How does a binder get a grip on a surface where greasy side chains lie right beside charged ones? It has to cover the first kind without stripping water from the second and leaving them unpaired. That is the problem posed by this site on 3-dehydroquinate dehydratase from Dialister, where loops bearing aromatic residues adjoin helices that carry both lysines and acids.

Here is the target: MSKTKIIVPLLGKNENEWEQELKELQDTSFDGLEWRADYSESPYSITAGKKAISFFKTQTDKPILVTLRTQKEGGQVVFEKEKYSSFFKHMLEQSVSSIDIEWALPLEITHSLLQQAKEKNCKVILSFHDMEHTPSTEKLVAIWKDMYVRGASVGKIACMARSKEDVHQMLYALLRTKKEIPHFPVVGISMGEIGKVTRLIGSLFDTPFTFVSGKNASAFGQLTVKEMEKYNSLFY

And here is the nanobody we start from: QVQLVESGGGLVQVGGSLRLSCVVSGSDFDSGITGWYRQAPGKRREMVADIFASGITLYAGSVKGRFTISRDNAKKTSYLQMNNVKPEDTGVYYCRLFNFDDYWGQGTQVTVSS

The two are predicted to dock like this:
């Protein structure tokens, strides 16, 4: 089994906070960074975004994933069609490794950004978050298939788990999806403490990466880098 | 703003066929998931079929092989072809469009008689 790559989200508002987050990661082993641009003090700002990417590149040679998470999917910004499209257009000009685009957004947005990312040799994660419920296994598989057909590099689904049955639905959807489209990388997460196991066993489904917190766990069920390092040492 | 108008409901004999249509206006139909849901008296609304913008379809187990969902993006219309209908198919059929937001029609009655 190949190792699942460890991606650490940066949730800072500005350079001072990002610098502190990166300092806390100095003695840890991780494979890339996710910039949660929705936490920035100037989300949607093209100028601030270019400055942020420039800053991150001076601090690390790790791959950078740019994410602007909307409030509907658990983030900090209200979706605004023109601003969202413009922000990512300009982030693609900064030679970032990947971008996260929300699958549920209008097709004209997602199709256009997928095409622009392809032209820039930038990988696209199509993502979907259900902050309240876990859809049926059949629905989850259908969403991953749609992400594949749209040409995503990776299909990511994260859903709130309210029961063990919800976790089972997610795990079975992962199994089904790997059987039906084995070459398409998928990430499936059951959010919350009851779903923590889904963040650990991604290698069972050839999951390309997992998201862990730096020093302190800040999300329901999220592991720290050090906790994930200990888990990986048992199996890789 | 966004309107979903169902048509084609009515009375149909067991084993017969019926075709429902849903015309969408005021929204980006081409990018969404369109579907058909139904509600029998005293029961919860349930999924019957979904069709994604990509053409991927999903059916409830109770209708698989008998019902077919399709879409015509040029006409901004979704269709539910109901074949070999059974008494348990009786209910109000609602058109749904999920396109970042969730939109519903007012419903059309389907009644299966013996």
């Amino acid at each position: 089994m190949s190792k699942t790559k460890i991606i650490v989200p940066l949730l800072g508002k500005n350079e001072n906070e990002w610098e502190q987050e990166l300092k806390e990661l100095q003695d840890t082993s991780f494979d890339g960074l996710e910039w949660r641009a929705d936490y920035s003090e100037s989300p949607y700002s093209i100028t601030a975004g270019k400055k942020a990417i420039s800053f991150f590149k001076t601090q690390t040679d790790k791959p950078i994933l740019v994410t602007l998470r909307t409030q509907k999917e658990g983030g900090q910004v209200v979706f605004e069609k023109e601003k969202y499209s413009s922000f990512f257009k300009h982030m693609l000009e900064q030679s970032v490794s990947s971008i996260d685009i929300e699958w549920a957004l209008p097709l004209e947005i997602t199709h256009s950004l997928l095409q622009q990312a392809k032209e820039k040799n930038c990988k696209v994660i199509l993502s979907f978050h259900d902050m309240e419920h876990t859809p049926s296994t059949e629905k989850l598989v259908a969403i991953w298939k749609d992400m594949y057909v749209r040409g995503a590099s990776v299909g990511k689904i994260a859903c709130m788990a309210r029961s063990k049955e919800d976790v089972h639905q997610m795990l079975y959807a992962l199994l089904r999806t790997k059987k039906e489209i084995p070459h398409f990388p998928v990430v499936g997460i059951s959010m919350g403490e009851i779903g923590k196991v889904t963040r650990l066993i991604g290698s069972l489904f050839d999951t390309p990466f997992t998201f862990v917190s730096g020093k302190n766990a800040s999300a329901f069920g999220q592991l720290t880098v050090k906790e994930m390092e200990k888990y990986n040492s048992l199996f890789y | 703003q966004v309107q979903l108008v169902e048509s084609g409901g009515g009375l149909v004999q067991v084993g017969g066929s019926l075709r429902l249509s849903c015309v969408v206006s005021g929204s980006d139909f081409d990018s969404g998931i369109t579907g058909w849901y139904r509600q029998a008296p005293g029961k919860r609304r349930e999924m019957v079929a979904d069709i994604f913008a990509s053409g991927i379809t999903l059916y409830a187990g109770s209708v698989k092989g008998r019902f077919t969902i399709s879409r015509d993006n040029a006409k901004k219309t979704s269709y539910l072809q109901m074949n070999n209908v059974k008494p348990e198919d009786t209910g109000v059929y609602y058109c749904r469009l999920f396109n970042f937001d969730d939109y519903w029609g007012q419903g059309t009655q389907v009644t299966v008689s013996s």

Residues are numbered sequentially along each chain, not by an antibody scheme. Every structure and effect I describe comes from a computed prediction of the interface, not from measurement. Each mutant is made from, and compared with, the best design so far, which I call the reference.

We begin in the binder's CDR1, with serine 31 to leucine. This mutant's affinity is estimated to be far higher than that of the starting design. The serine lies against the target's Pro106 and Leu107, whereas the leucine only grazes Leu107, so local contacts don't explain the gain. Elsewhere, binder Asn99 acquires a hydrogen bond to the backbone of target Leu107, which suggests that the nanobody settles differently. This mutant becomes the reference.

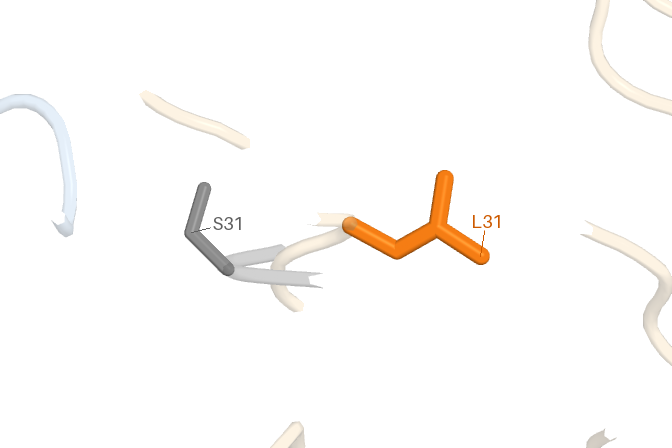
Serine 31 to leucine, with the earlier binder laid onto the new pose: the old side chain is gray and the new one orange, while target residues, blue in other close-ups, are too distant to be drawn. Here and below, any dashes link polar atoms that lie close in one sampled model; a bond that most other predictions lack is treated as absent in the text.

In CDR3, we take phenylalanine 98 to tyrosine and phenylalanine 100 to tyrosine. Set against the reference, this mutant is predicted to be a stronger binder. Ring 98 still rests on target Ala104 and now also hydrogen-bonds to its backbone. Residue 100 keeps its backbone hydrogen bond to target Lys72 and its seat against Lys72, Phe79, Leu105 and Pro106. The new bond is a plausible cause, but the edits arrive together, so neither gets sole credit. Both are carried forward.

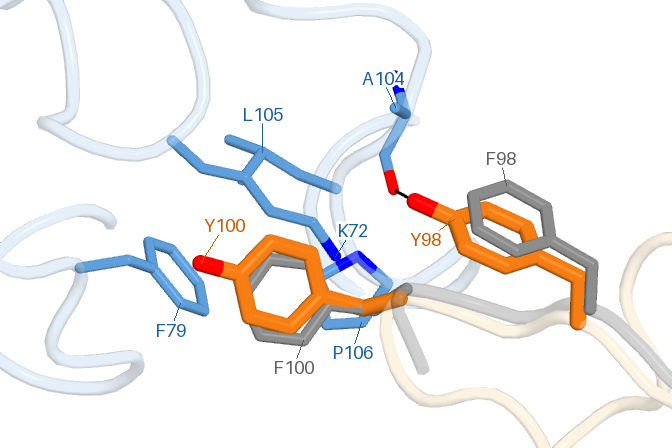
Phenylalanines 98 and 100 to tyrosine, with target Lys72, Phe79, Ala104, Leu105 and Pro106.

Over in CDR2, the edits are aspartate 50 to glutamate and isoleucine 56 to phenylalanine. Where these are made, predicted affinity drops sharply. Binder Asp50 has no steady partner in the current reference, while the glutamate forms a salt bridge with target Lys139. At 56, the ring keeps target Lys145 but trades Ala142 for Asp146 and Val149. Meanwhile, binder Tyr98 and Asn99 lose their hydrogen bonds to the target backbone. Perhaps extra bulk in one loop unseats the other. The reference stands.

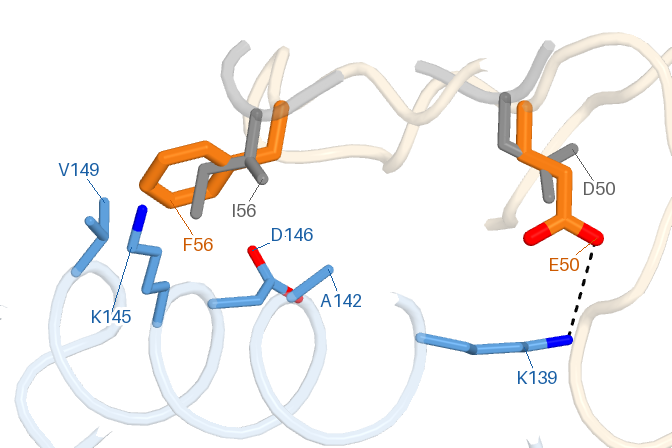
Aspartate 50 to glutamate and isoleucine 56 to phenylalanine, with target Lys139, Ala142, Lys145, Asp146 and Val149.

Now consider phenylalanine 52 to isoleucine with tyrosine 100 to glutamate. Modelled binding trails the reference by a wide margin. Binder Phe52 normally spans the target's loop residue Trp103 and helix residues Ala142, Ile143 and Asp146, while binder Tyr100 occupies a largely nonpolar patch. The mutant cannot be placed reliably, so we can only infer that losing both rings, and putting a charge on that patch, is costly.

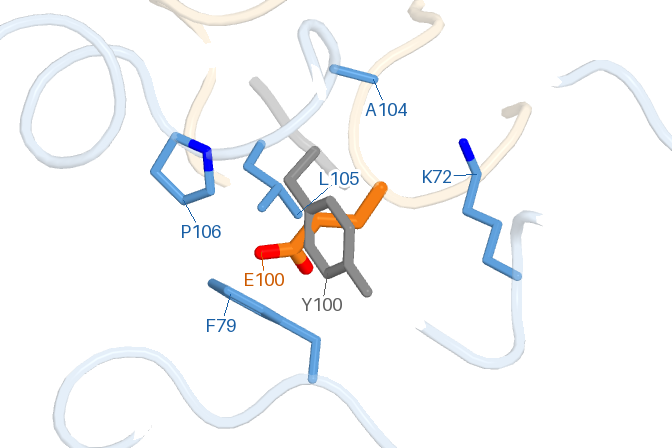
Tyrosine 100 to glutamate, with target Lys72, Phe79, Ala104, Leu105 and Pro106.

If we introduce phenylalanine 52 to threonine and isoleucine 56 to arginine, the computed verdict is severe impairment. In the reference, binder Ile56 leans on target Ala142 and Lys145; for the mutant, no trustworthy arrangement emerges. Threonine probably covers too little of the ring's footprint, and arginine may bring positive charge too near that lysine.

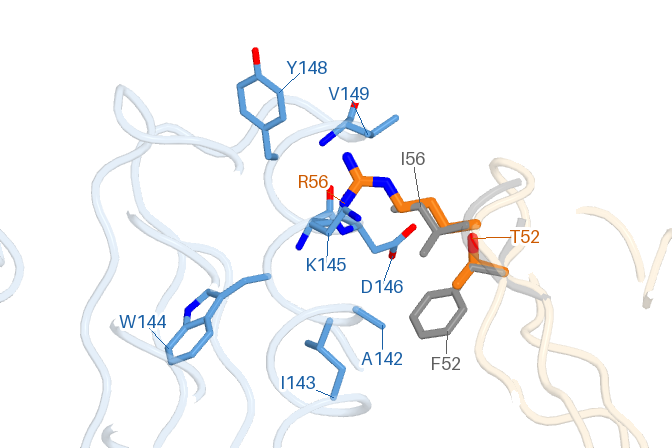
Phenylalanine 52 to threonine and isoleucine 56 to arginine, laid onto the reference pose beside target residues including Ala142, Ile143, Lys145 and Asp146.

Back in CDR3, we have asparagine 99 to leucine and tyrosine 100 to aspartate. The predicted change in binding is a large decrease. Leucine's side chain cannot hydrogen-bond to the backbone of target Leu107, and a short acid seems a poor match for target Phe79 and Leu105. That is chemical reasoning only, since the mutant's position on the target is uncertain.

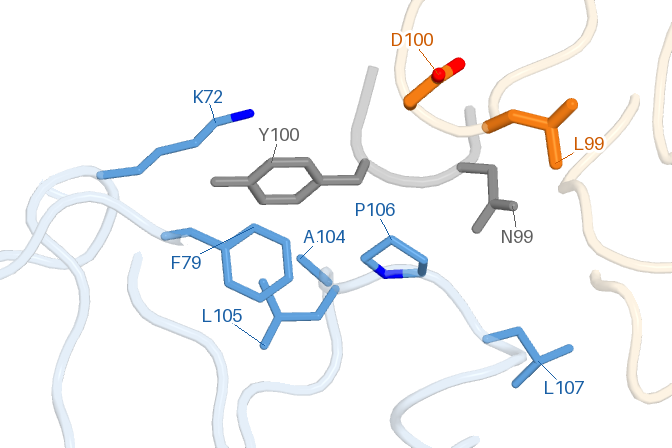
Asparagine 99 to leucine and tyrosine 100 to aspartate, with target Lys72, Phe79 and Ala104 through Leu107.

The next mutant combines threonine 57 to isoleucine and leucine 58 to alanine, in CDR2. Its affinity is estimated to be higher than the reference's. The leucine presses against target Glu138 and Lys139, which the alanine merely brushes, and the isoleucine just reaches target Ala142, where the threonine had no steady contact. Around them, binder Asp50 recovers the salt bridge to target Lys139 that it had at the start, binder Phe52 meets the same lysine, and binder Leu31 settles onto target Leu107. Trimming position 58 may let its neighbours close in, though that edit isn't isolated. We keep both.

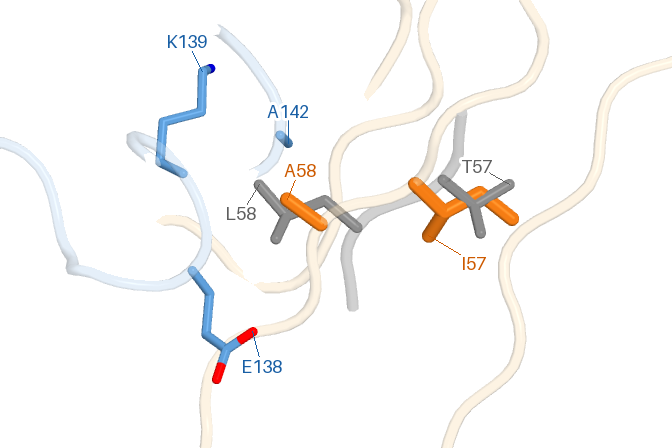
Threonine 57 to isoleucine and leucine 58 to alanine, with target Glu138, Lys139 and Ala142.

Then come alanine 58 to asparagine and tyrosine 100 to phenylalanine. Against the new reference, this mutant is expected to be a much weaker binder. There is no dependable structure to inspect. Phenylalanine at 100 made the same contacts as tyrosine earlier, so suspicion falls on a polar amide beside target Glu138, Lys139 and Ala142, but the lost hydroxyl could matter too.

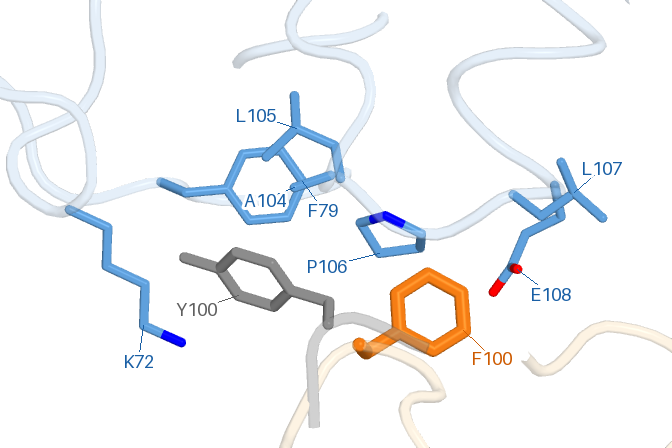
Tyrosine 100 to phenylalanine, laid onto the reference pose beside target Lys72, Phe79 and Ala104 through Glu108.

With serine 54 to threonine and asparagine 99 to glutamine, predicted affinity is roughly preserved. In CDR2, threonine retains the serine's hydrogen bond to target Asp146 and adds packing against Asp146, Val149 and Arg150. Glutamine, however, gives up the asparagine's contact with target Pro106 and its hydrogen bonds to Leu107 and Glu108. Gain and loss may cancel. The reference stays unchanged.

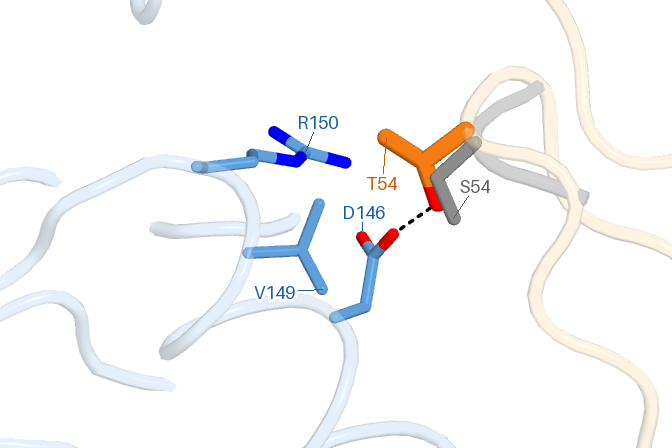
Serine 54 to threonine, with target Asp146, Val149 and Arg150.

What about serine 54 to proline with isoleucine 57 to proline? Computed binding falls far behind the reference. Proline has no hydroxyl to offer target Asp146, and two backbone constraints could distort CDR2, although the model gives no credible placement to check this against.

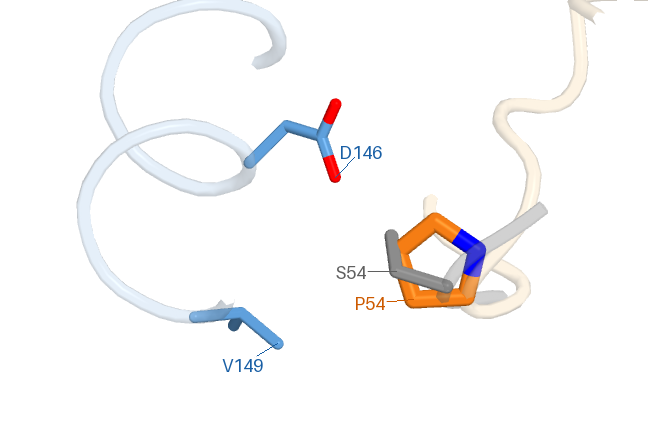
Serine 54 to proline, with target Asp146 and Val149.

If we instead make serine 54 to alanine and isoleucine 56 to histidine, the prediction is badly impaired binding. Again the complex is uncertain. Alanine cannot supply the hydroxyl, and a polar, flat histidine may fit poorly where isoleucine now lies along target Ala142, Lys145, Asp146 and Val149.

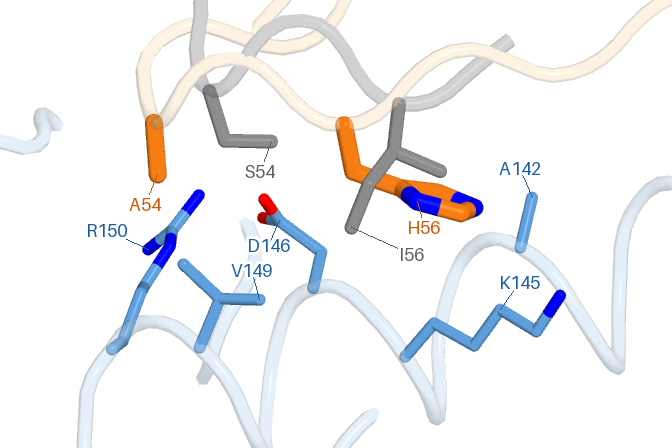
Serine 54 to alanine and isoleucine 56 to histidine, with target Ala142, Lys145, Asp146, Val149 and Arg150.

Serine 54 to alanine returns, paired with tyrosine 100 to valine. The modelled effect on binding is a steep decrease. The hydrogen bond to target Asp146 disappears, and valine reaches target Phe79 and Pro106 but not Lys72 or Leu105. Binder Tyr98 also loses its bond to target Ala104. Being nonpolar may not suffice at 100, though either edit could be responsible.

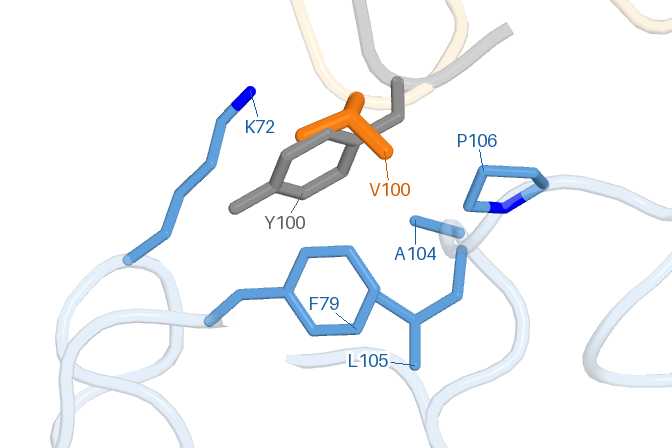
Tyrosine 100 to valine, with target Lys72, Phe79, Ala104, Leu105 and Pro106.

Take isoleucine 33 to leucine, in CDR1, with asparagine 99 to glutamate. Affinity is estimated to be lower than the reference's. Isoleucine sits against target Trp103, which leucine only skims. Glutamate keeps the contacts with target Pro106 and Leu107 but loses the hydrogen bond to Glu108, a fellow acid that may repel it. Binder Leu31's packing and Tyr98's hydrogen bond go as well, and neither edit is kept.

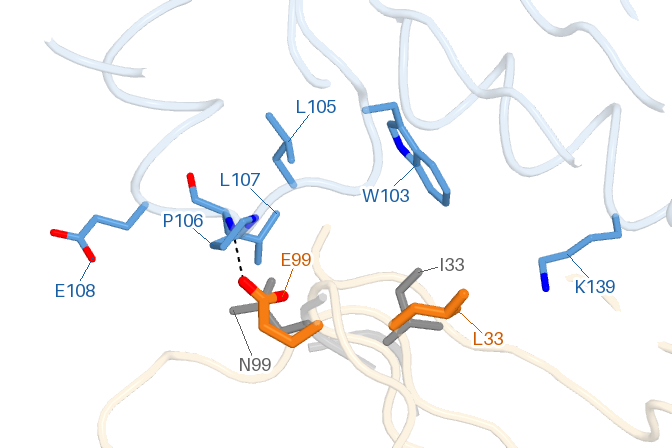
Isoleucine 33 to leucine and asparagine 99 to glutamate, with target Trp103, Leu105 through Glu108, and Lys139.

Now aspartate 50 to serine, on its own. This mutant is predicted to bind far more weakly than the reference. The salt bridge to target Lys139 dwindles to a glancing contact. Binder Arg96 also sits near that lysine, so the acid may be offsetting two neighbouring positive charges. Yet the earlier glutamate mutant formed the bridge and still fared badly, so either length matters too or its companion edit did the harm.

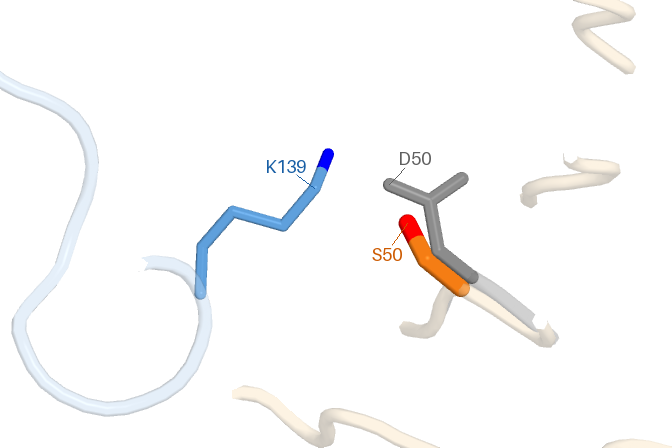
Aspartate 50 to serine, with target Lys139.

The best design overall is therefore the seventh mutant, carrying Leu31, Ile57, Ala58, Tyr98 and Tyr100. Its interface is modelled with confidence, and it is predicted to bind far better than the start.

Its sequence is: QVQLVESGGGLVQVGGSLRLSCVVSGSDFDLGITGWYRQAPGKRREMVADIFASGIIAYAGSVKGRFTISRDNAKKTSYLQMNNVKPEDTGVYYCRLYNYDDYWGQGTQVTVSS

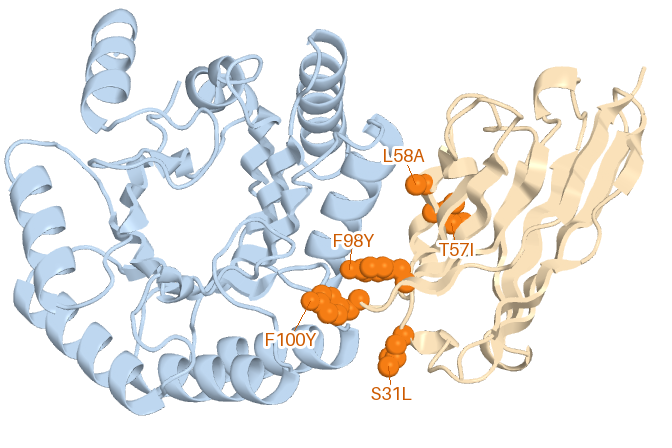
The whole final complex, with the target pale blue, the binder pale orange and the side chains that differ from the start as orange spheres.

So what does this target want? Along its helix, the predictions favor a binder with aspartate at 50 for target Lys139, a hydroxyl at 54 for target Asp146, and an aliphatic side chain at 56. They favor isoleucine at 57 together with a small residue at 58, and phenylalanine at 52 to bridge that helix and target Trp103, which binder Ile33 also touches.

Around the target's loops, they favor leucine at binder position 31, tyrosine at 98 and asparagine at 99 to hydrogen-bond with the target backbone, and tyrosine at 100 to cover the patch around target Phe79.

They disfavor removing the acid at 50, the one loss traced to a single edit. With the caution that paired edits demand, they also argue against shrinking the rings at 52 and 100, putting acids at 99 or 100, placing rings or arginine at 56, and building prolines into CDR2.